Editing a helical minibinder against a polyketide cyclase family protein from Asanoa

The starting design was a 75-residue, three-helix minibinder lying against a helical stretch of its target, an Asanoa protein annotated as polyketide cyclase / dehydrase and lipid transport. All structures and binding effects described here were computed, not measured.

Target sequence: MTTIHLQRTTTATPEEFVAALTDFGPGRSEVFSRSADGYLEVHEKGTDQADVTEGSGGIWERMHYDWSDVHHVVVTTTDSNTWGGGSGFTYTLSPRPDGTTTVDLVEVRDGKTLRGRALGFAIGFIGNRVLGKELEHAIEAIEARNNA

Starting design: SEAEEEFKSRASDARKALRDAIRDGKISKDEAVVKFLKALQAALKSLGLDELDDDTIADLLSFIRALENDGFFED

The binder's first two helices, including Phe7, Phe36, Leu44 and Leu47, gathered around the target's Phe121 and Phe125. Leu49 and Leu52, in the following loop, met the target's Leu114. The third helix ran from the target's Arg115, past Leu119, Ala122, Ile126 and Val130, to Arg129 and Lys133, and the binder's tail folded in beside Phe125, Ile126 and Arg129. Each step edited the best design so far and was compared with it.

The first step put valine in place of the binder's Phe72, and predicted affinity was far lower. This ring in the tail had rested on the target's Phe125 and Ile126, and the variant could not be placed reliably. Valine is also hydrophobic, but was probably too short to reach them.

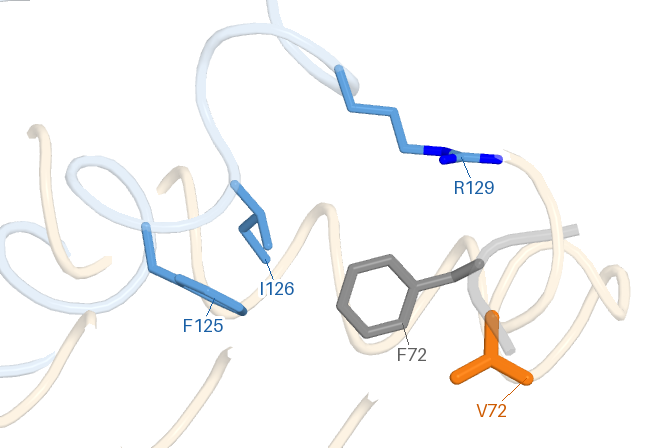
Valine in place of Phe72, overlaid on the earlier pose near the target's Phe125, Ile126 and Arg129, with the old side chain gray, the new one orange and target residues blue. Here and below, any dashes link polar atoms that lie close in one sampled model; some don't hold up in repeat predictions, and the text doesn't count them.

Arginine in place of Glu4, in the binder's first helix, was expected to reduce affinity sharply. Glutamate had lain against the target's Phe121, and no dependable binding arrangement emerged without it. The edit reversed the charge, which may be unfavorable near a stretch rich in arginine, although the contacts did not establish a cause.

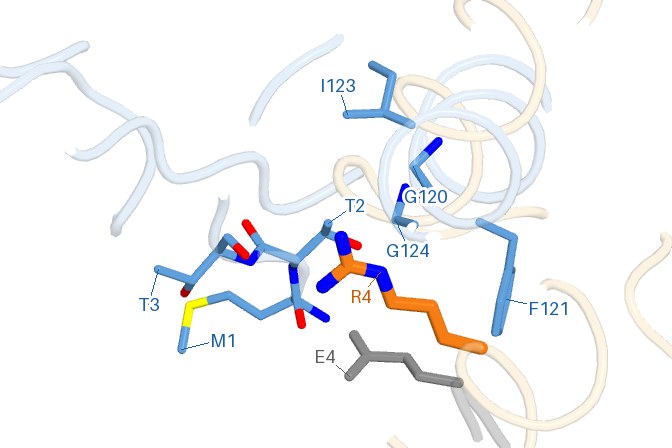
Arginine in place of Glu4, overlaid on the earlier pose near the target's Met1, Phe121 and Gly124.

The next step combined arginine in place of Glu4, phenylalanine in place of Arg15 and glutamine in place of Leu49, and scored far below the starting design. The binder's Arg15 had sat near the like charge of the target's Arg129, and Leu49 had covered the target's Leu114, Arg117 and Phe121. The complex was uncertain, and since arginine at position 4 had done as badly alone, the other edits could not be judged.

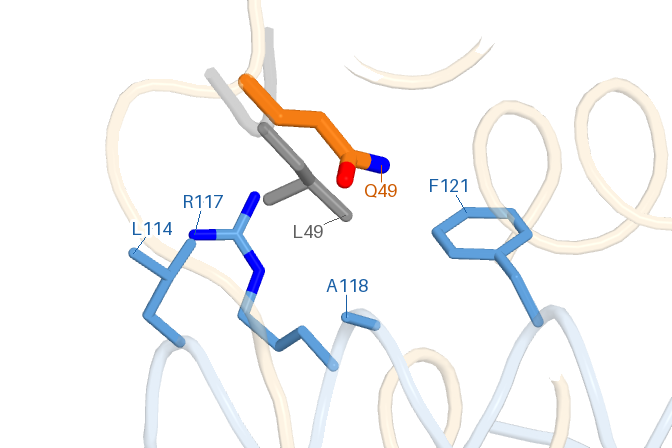
Glutamine in place of Leu49, overlaid on the earlier pose near the target's Leu114, Arg117 and Phe121.

Glutamine in place of Glu4 with alanine in place of Phe63 was predicted to be very harmful. Phe63, on the binder's third helix, had covered the target's Ala122, Ile126 and Val130. No convincing complex formed in the prediction, plausibly because alanine left that nonpolar patch bare, though the edits were not separated.

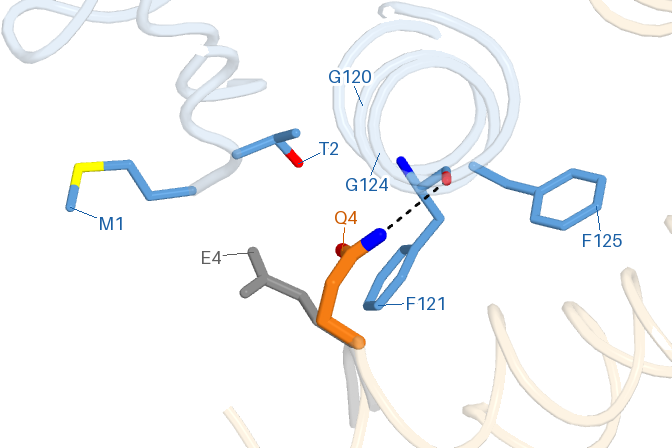
Glutamine in place of Glu4, near the target's Met1, Phe121 and Phe125.

Serine in place of the binder's Asp59 was expected to enhance affinity. Aspartate had formed a salt bridge with the target's Arg115 while touching Leu119, and serine kept only the leucine contact. A small neutral residue may suit that hydrophobic neighbor better than a charge, and the binder's Asp55 paired with Arg115 in the new model. This variant became the best design so far.

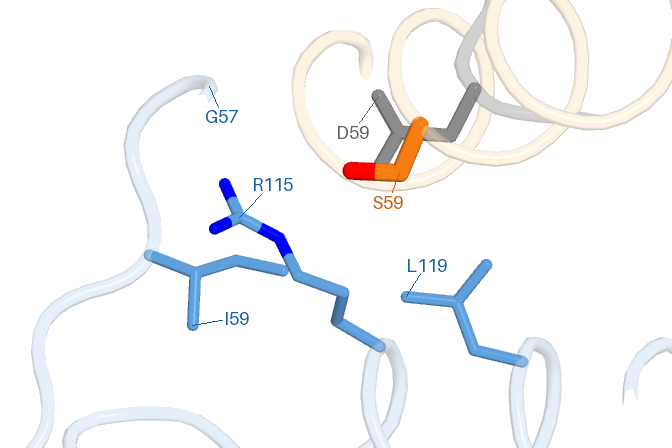
Serine in place of Asp59, near the target's Ile59, Arg115 and Leu119.

With serine in place of Leu67, predicted affinity was much lower. This third-helix leucine had leaned on the target's Ile126, Arg129 and Val130, and the variant's position was left unresolved. A polar hydroxyl is probably a poor partner for that largely nonpolar surface, and serine also favors helices less.

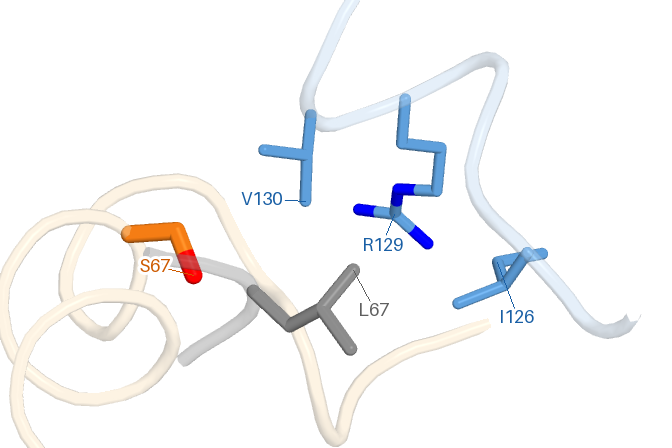
Serine in place of Leu67, overlaid on the earlier pose near the target's Ile126, Arg129 and Val130.

Valine in place of Ala3 and tryptophan in place of Asp55 together scored far below the best design so far. The binder's Ala3 had touched the target's Phe121, and Asp55 had supplied the salt bridge to Arg115. Losing that pairing or adding bulk at either site could be responsible, but there was no trustworthy model to tell these apart.

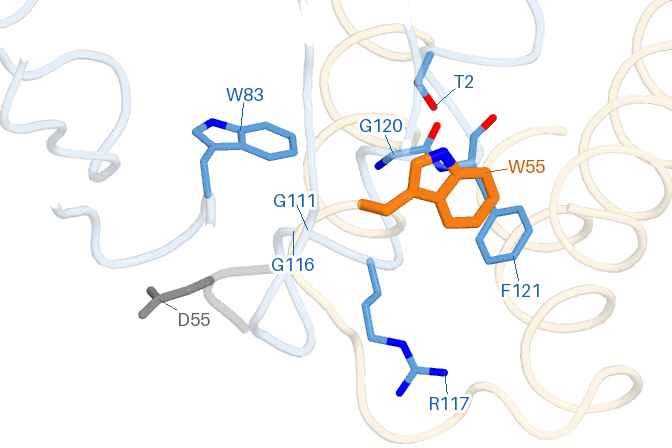
Tryptophan in place of Asp55, overlaid on the earlier pose with the target's Trp83, Arg117 and Phe121 shown.

Methionine in place of Phe7, aspartate in place of Glu51 and methionine in place of Phe72 were expected to reduce affinity greatly. The binder's Met7 still met the target's Phe121 but lost Ala122 and Phe125. Met72 lost Phe125 too and only grazed Ile126 and Arg129, while position 51 stayed marginal beside Leu114. The binder's Leu40 gained Phe121 as Ala3 and Glu4 left it. Thinner coverage of Phe125 was a likely cause.

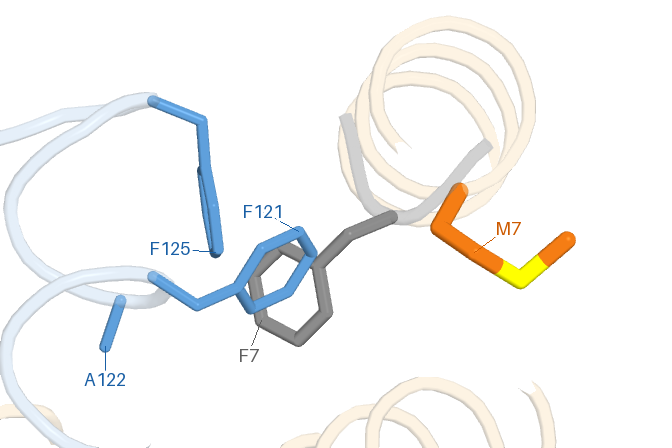
Methionine in place of Phe7, near the target's Phe121, Ala122 and Phe125.

Isoleucine in place of Phe63 with valine in place of Asp75 was predicted to be harmful. In the best design so far, Phe63 spanned the target's Ala122, Ile123, Ile126 and Val130, whereas isoleucine, which branches close to the backbone, reached only Ile126. Valine at the binder's end gave up the salt bridge to Arg129 and found no lasting partner. Either loss could have mattered.

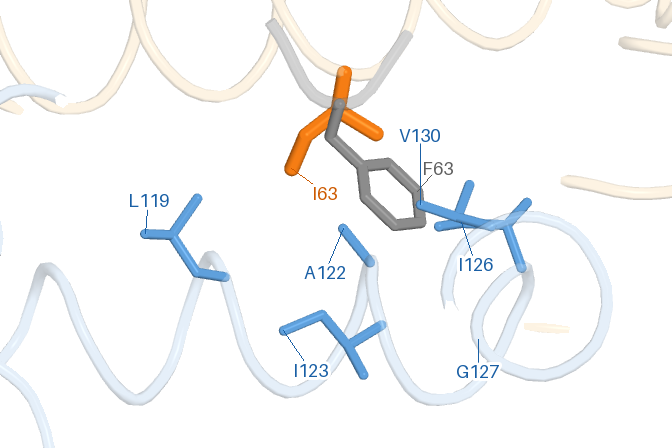
Isoleucine in place of Phe63, near the target's Ala122, Ile123, Ile126 and Val130.

Predicted affinity was far lower with phenylalanine in place of Leu47 and glutamine in place of Thr56. The binder's Leu47 had bordered the target's Phe121, and Thr56 had rested against Arg115. Both replacements were larger and may have crowded the interface, but the variant had no well-defined placement to confirm this.

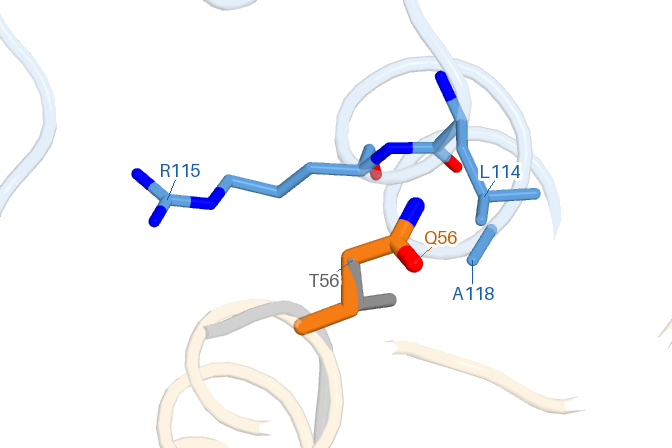
Glutamine in place of Thr56, overlaid on the earlier pose near the target's Leu114, Arg115 and Ala118.

Glutamine in place of Glu4, paired with phenylalanine in place of Leu49, scored far below the best design so far. Gln4 stayed on the target's Phe121, Phe49 added Ala118 to leucine's contacts, and the binder's Thr56 reached Leu119. However, the binder's Leu52 lost Leu114, and Phe63 lost Ala122 and Val130. The larger loop residue may have shifted the binder, gaining contact locally at a cost elsewhere.

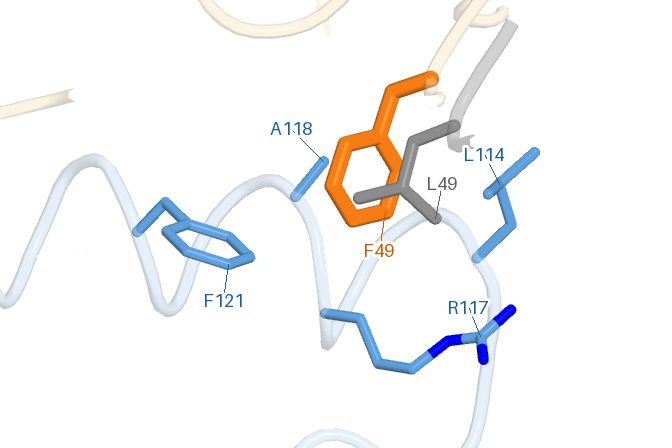
Phenylalanine in place of Leu49, near the target's Leu114, Arg117, Ala118 and Phe121.

Valine in place of Leu60, glutamine in place of Phe63 and asparagine in place of Phe72 were predicted to be very harmful together. The original side chains had covered the target's Leu119 and the hydrophobic surface around Ile126. Shortening one and making the others polar probably removed too much nonpolar contact, and no credible binding mode was found.

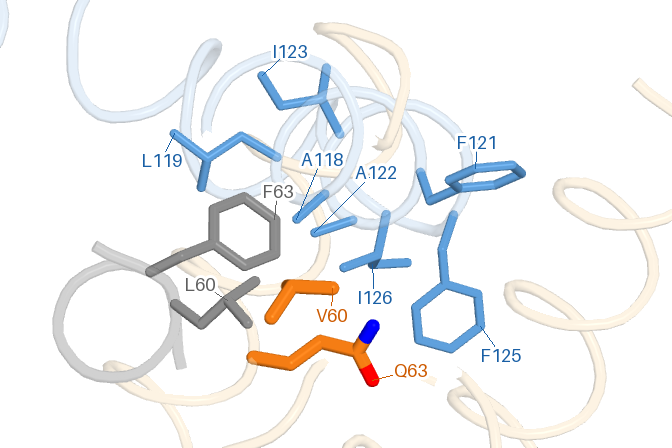
Glutamine in place of Phe63 and valine in place of Leu60, overlaid on the earlier pose near the target's Leu119, Ala122 and Ile126.

Predicted affinity was higher with leucine in place of Phe63, alanine in place of Leu67 and serine in place of Asp70. The binder's Leu63 kept all of phenylalanine's partners, while Ala67 only brushed the target's Ile126, Arg129 and Val130. Ser70 gave up salt bridges to Arg129 and Lys133, but still touched both and kept the backbone hydrogen bond to Arg129. In the first helix, Ser12 gained the target's Phe125 as Lys8 lost it, Ala3 left Phe121 and Phe7 left Ala122. Smaller side chains may have let the third helix settle better, though no edit could be credited alone. All three were carried forward.

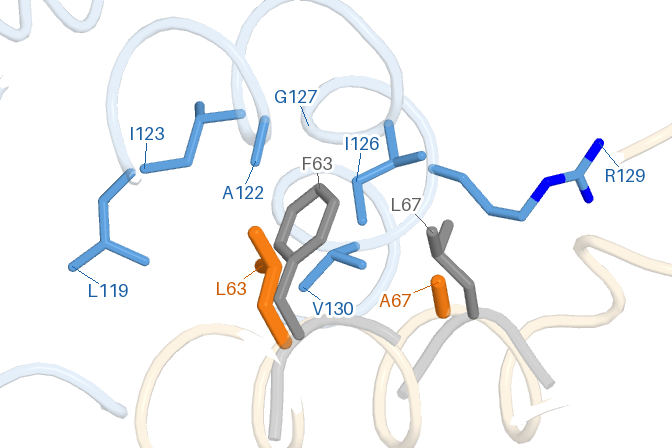
Leucine in place of Phe63 and alanine in place of Leu67, near the target's Ala122, Ile123, Ile126 and Val130.

Glutamine in place of Glu4 and valine in place of Leu47 scored above that design. Both stayed against the target's Phe121, which gained contacts from the binder's Ala3 and Leu44, while Phe7 regained Ala122. The smaller valine may have let its neighbors close around the ring. Both edits were kept, and their result suggested that the partner edits had caused the earlier losses involving Gln4.

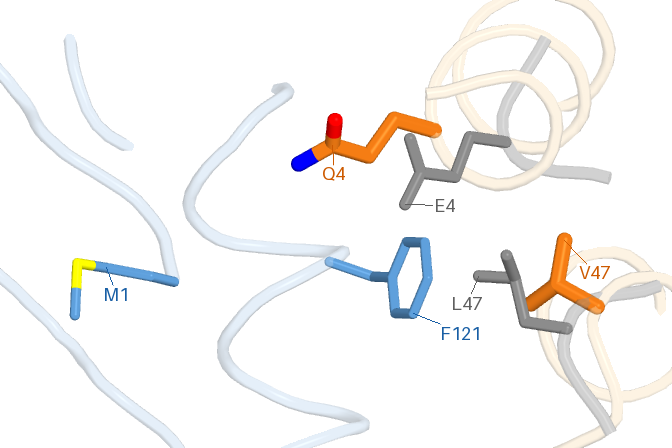
Glutamine in place of Glu4 and valine in place of Leu47, near the target's Met1 and Phe121.

Glutamine in place of Ser12 with phenylalanine in place of Ser59 was expected to reduce affinity. Gln12 stayed on the target's Phe125, and the binder's Phe59 added the target's Ile59 to its Leu119 contact. The binder's Asp53 and Thr56 gained a salt bridge and a hydrogen bond, respectively, with Arg115, and Leu52 moved from Leu114 to Ala118. These mostly favorable-looking changes did not explain the drop.

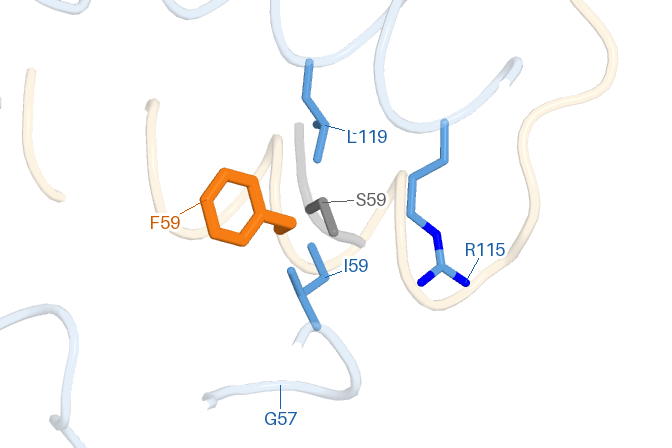
Phenylalanine in place of the binder's Ser59, near the target's Ile59, Arg115 and Leu119.

Leucine in place of Phe72 was predicted to be harmless, with about the same affinity. It touched the target's Phe125, Ile126 and Arg129 only lightly, and the binder's Ser70 lost its hydrogen bond. New contacts from the binder's Arg15 to Phe125 and Ala67 to Ile126 may have compensated. Leucine seemed tolerable where the shorter valine had not been, albeit in a different background. Phe72 was retained.

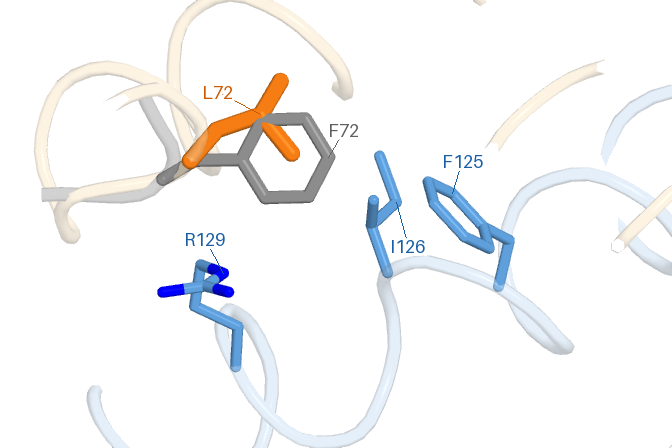
Leucine in place of Phe72, near the target's Phe125, Ile126 and Arg129.

Proline in place of Ser59, tyrosine in place of Leu60 and aspartate in place of Phe72 scored far below the best design so far, leaving the binding geometry in doubt. The binder's Ser59 and Leu60 had met the target's Leu119, and Phe72 had met Phe125, Ile126 and Arg129. Proline can disrupt a helix, tyrosine adds bulk and aspartate suits a hydrophobic patch poorly, so any could have contributed.

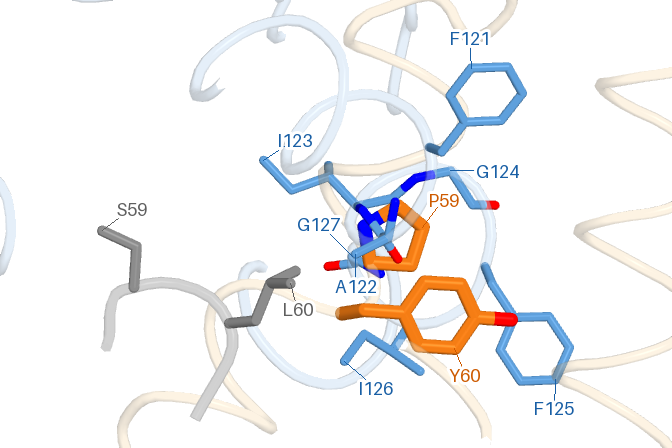
Proline in place of Ser59 and tyrosine in place of Leu60, overlaid on the earlier pose near the target's Phe121, Ala122 and Ile126.

With tyrosine in place of the binder's Ala67, predicted affinity was lower. Tyrosine pressed against the target's Ile126, Arg129 and Val130, which alanine had only skimmed. Fuller contact evidently did not help, perhaps because the large ring fitted awkwardly. Taken with the serine result, this suggested a preference for a nonpolar side chain of modest size.

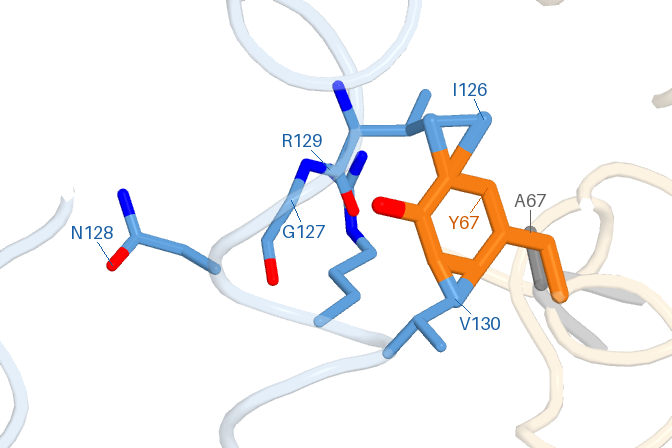
Tyrosine in place of Ala67, near the target's Ile126, Arg129 and Val130.

Phenylalanine in place of Asp55 with alanine in place of Leu60 was expected to reduce affinity steeply, and the variant could not be positioned with any certainty. The edits removed the binder's salt bridge to the target's Arg115 and shortened a side chain that had covered Leu119. Either could account for the loss.

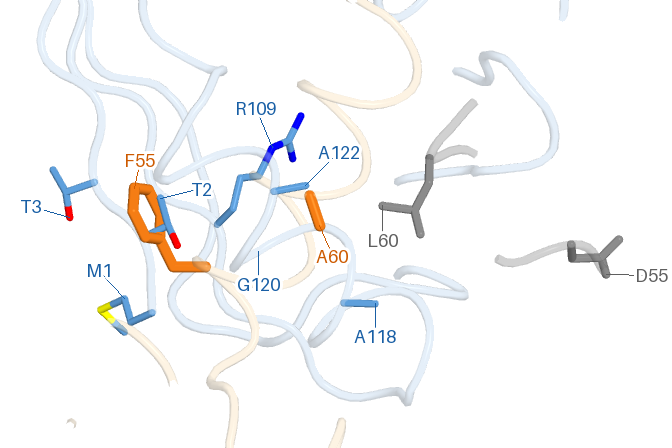
Phenylalanine in place of Asp55 and alanine in place of Leu60, overlaid on the earlier pose with the target's Arg109, Ala118 and Ala122 shown.

The best design overall carried Gln4, Val47, Ser59, Leu63, Ala67 and Ser70. It scored far above the start, and its interface was predicted with confidence.

Final design: SEAQEEFKSRASDARKALRDAIRDGKISKDEAVVKFLKALQAALKSVGLDELDDDTIASLLSLIRAAENSGFFED

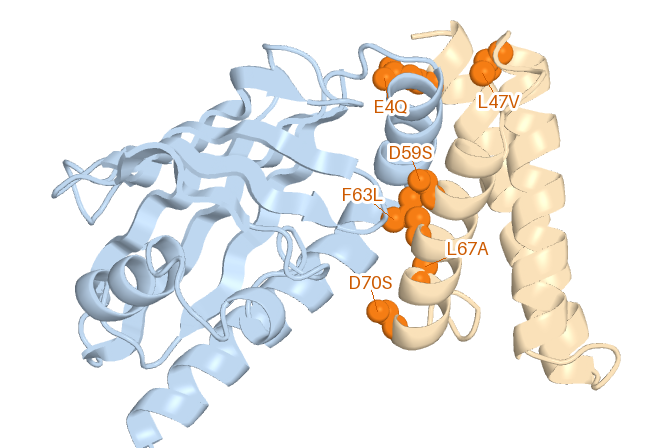
The final complex, with the target pale blue, the binder pale orange and side chains that differ from the start as orange spheres.

The predictions favored close hydrophobic coverage of the target's helical face. Around the target's Phe121 and Phe125, that meant the binder's Phe7, Phe36 and Leu44, with glutamine at position 4 and valine at 47. Leucines at binder positions 49, 60 and 63 covered the target's Leu114, Leu119 and the patch from Ala122 to Val130, respectively. Position 72 suited phenylalanine or leucine, position 67 a modest nonpolar residue, and position 59 a small neutral one.

Charged partners were favored selectively. The binder's Asp55 and Asp75 remained paired with the target's Arg115 and Arg129, though neither was tested alone, while the salt bridges from positions 59 and 70 were dispensable. The clearest things to avoid were arginine at binder position 4, serine or tyrosine at 67, and valine at 72. Variants with new aromatic rings at 47, 49, 55, 59 or 60 also scored lower, always alongside other edits. Overall, the predictions favored side chains sized to fit this surface over those that simply added contacts.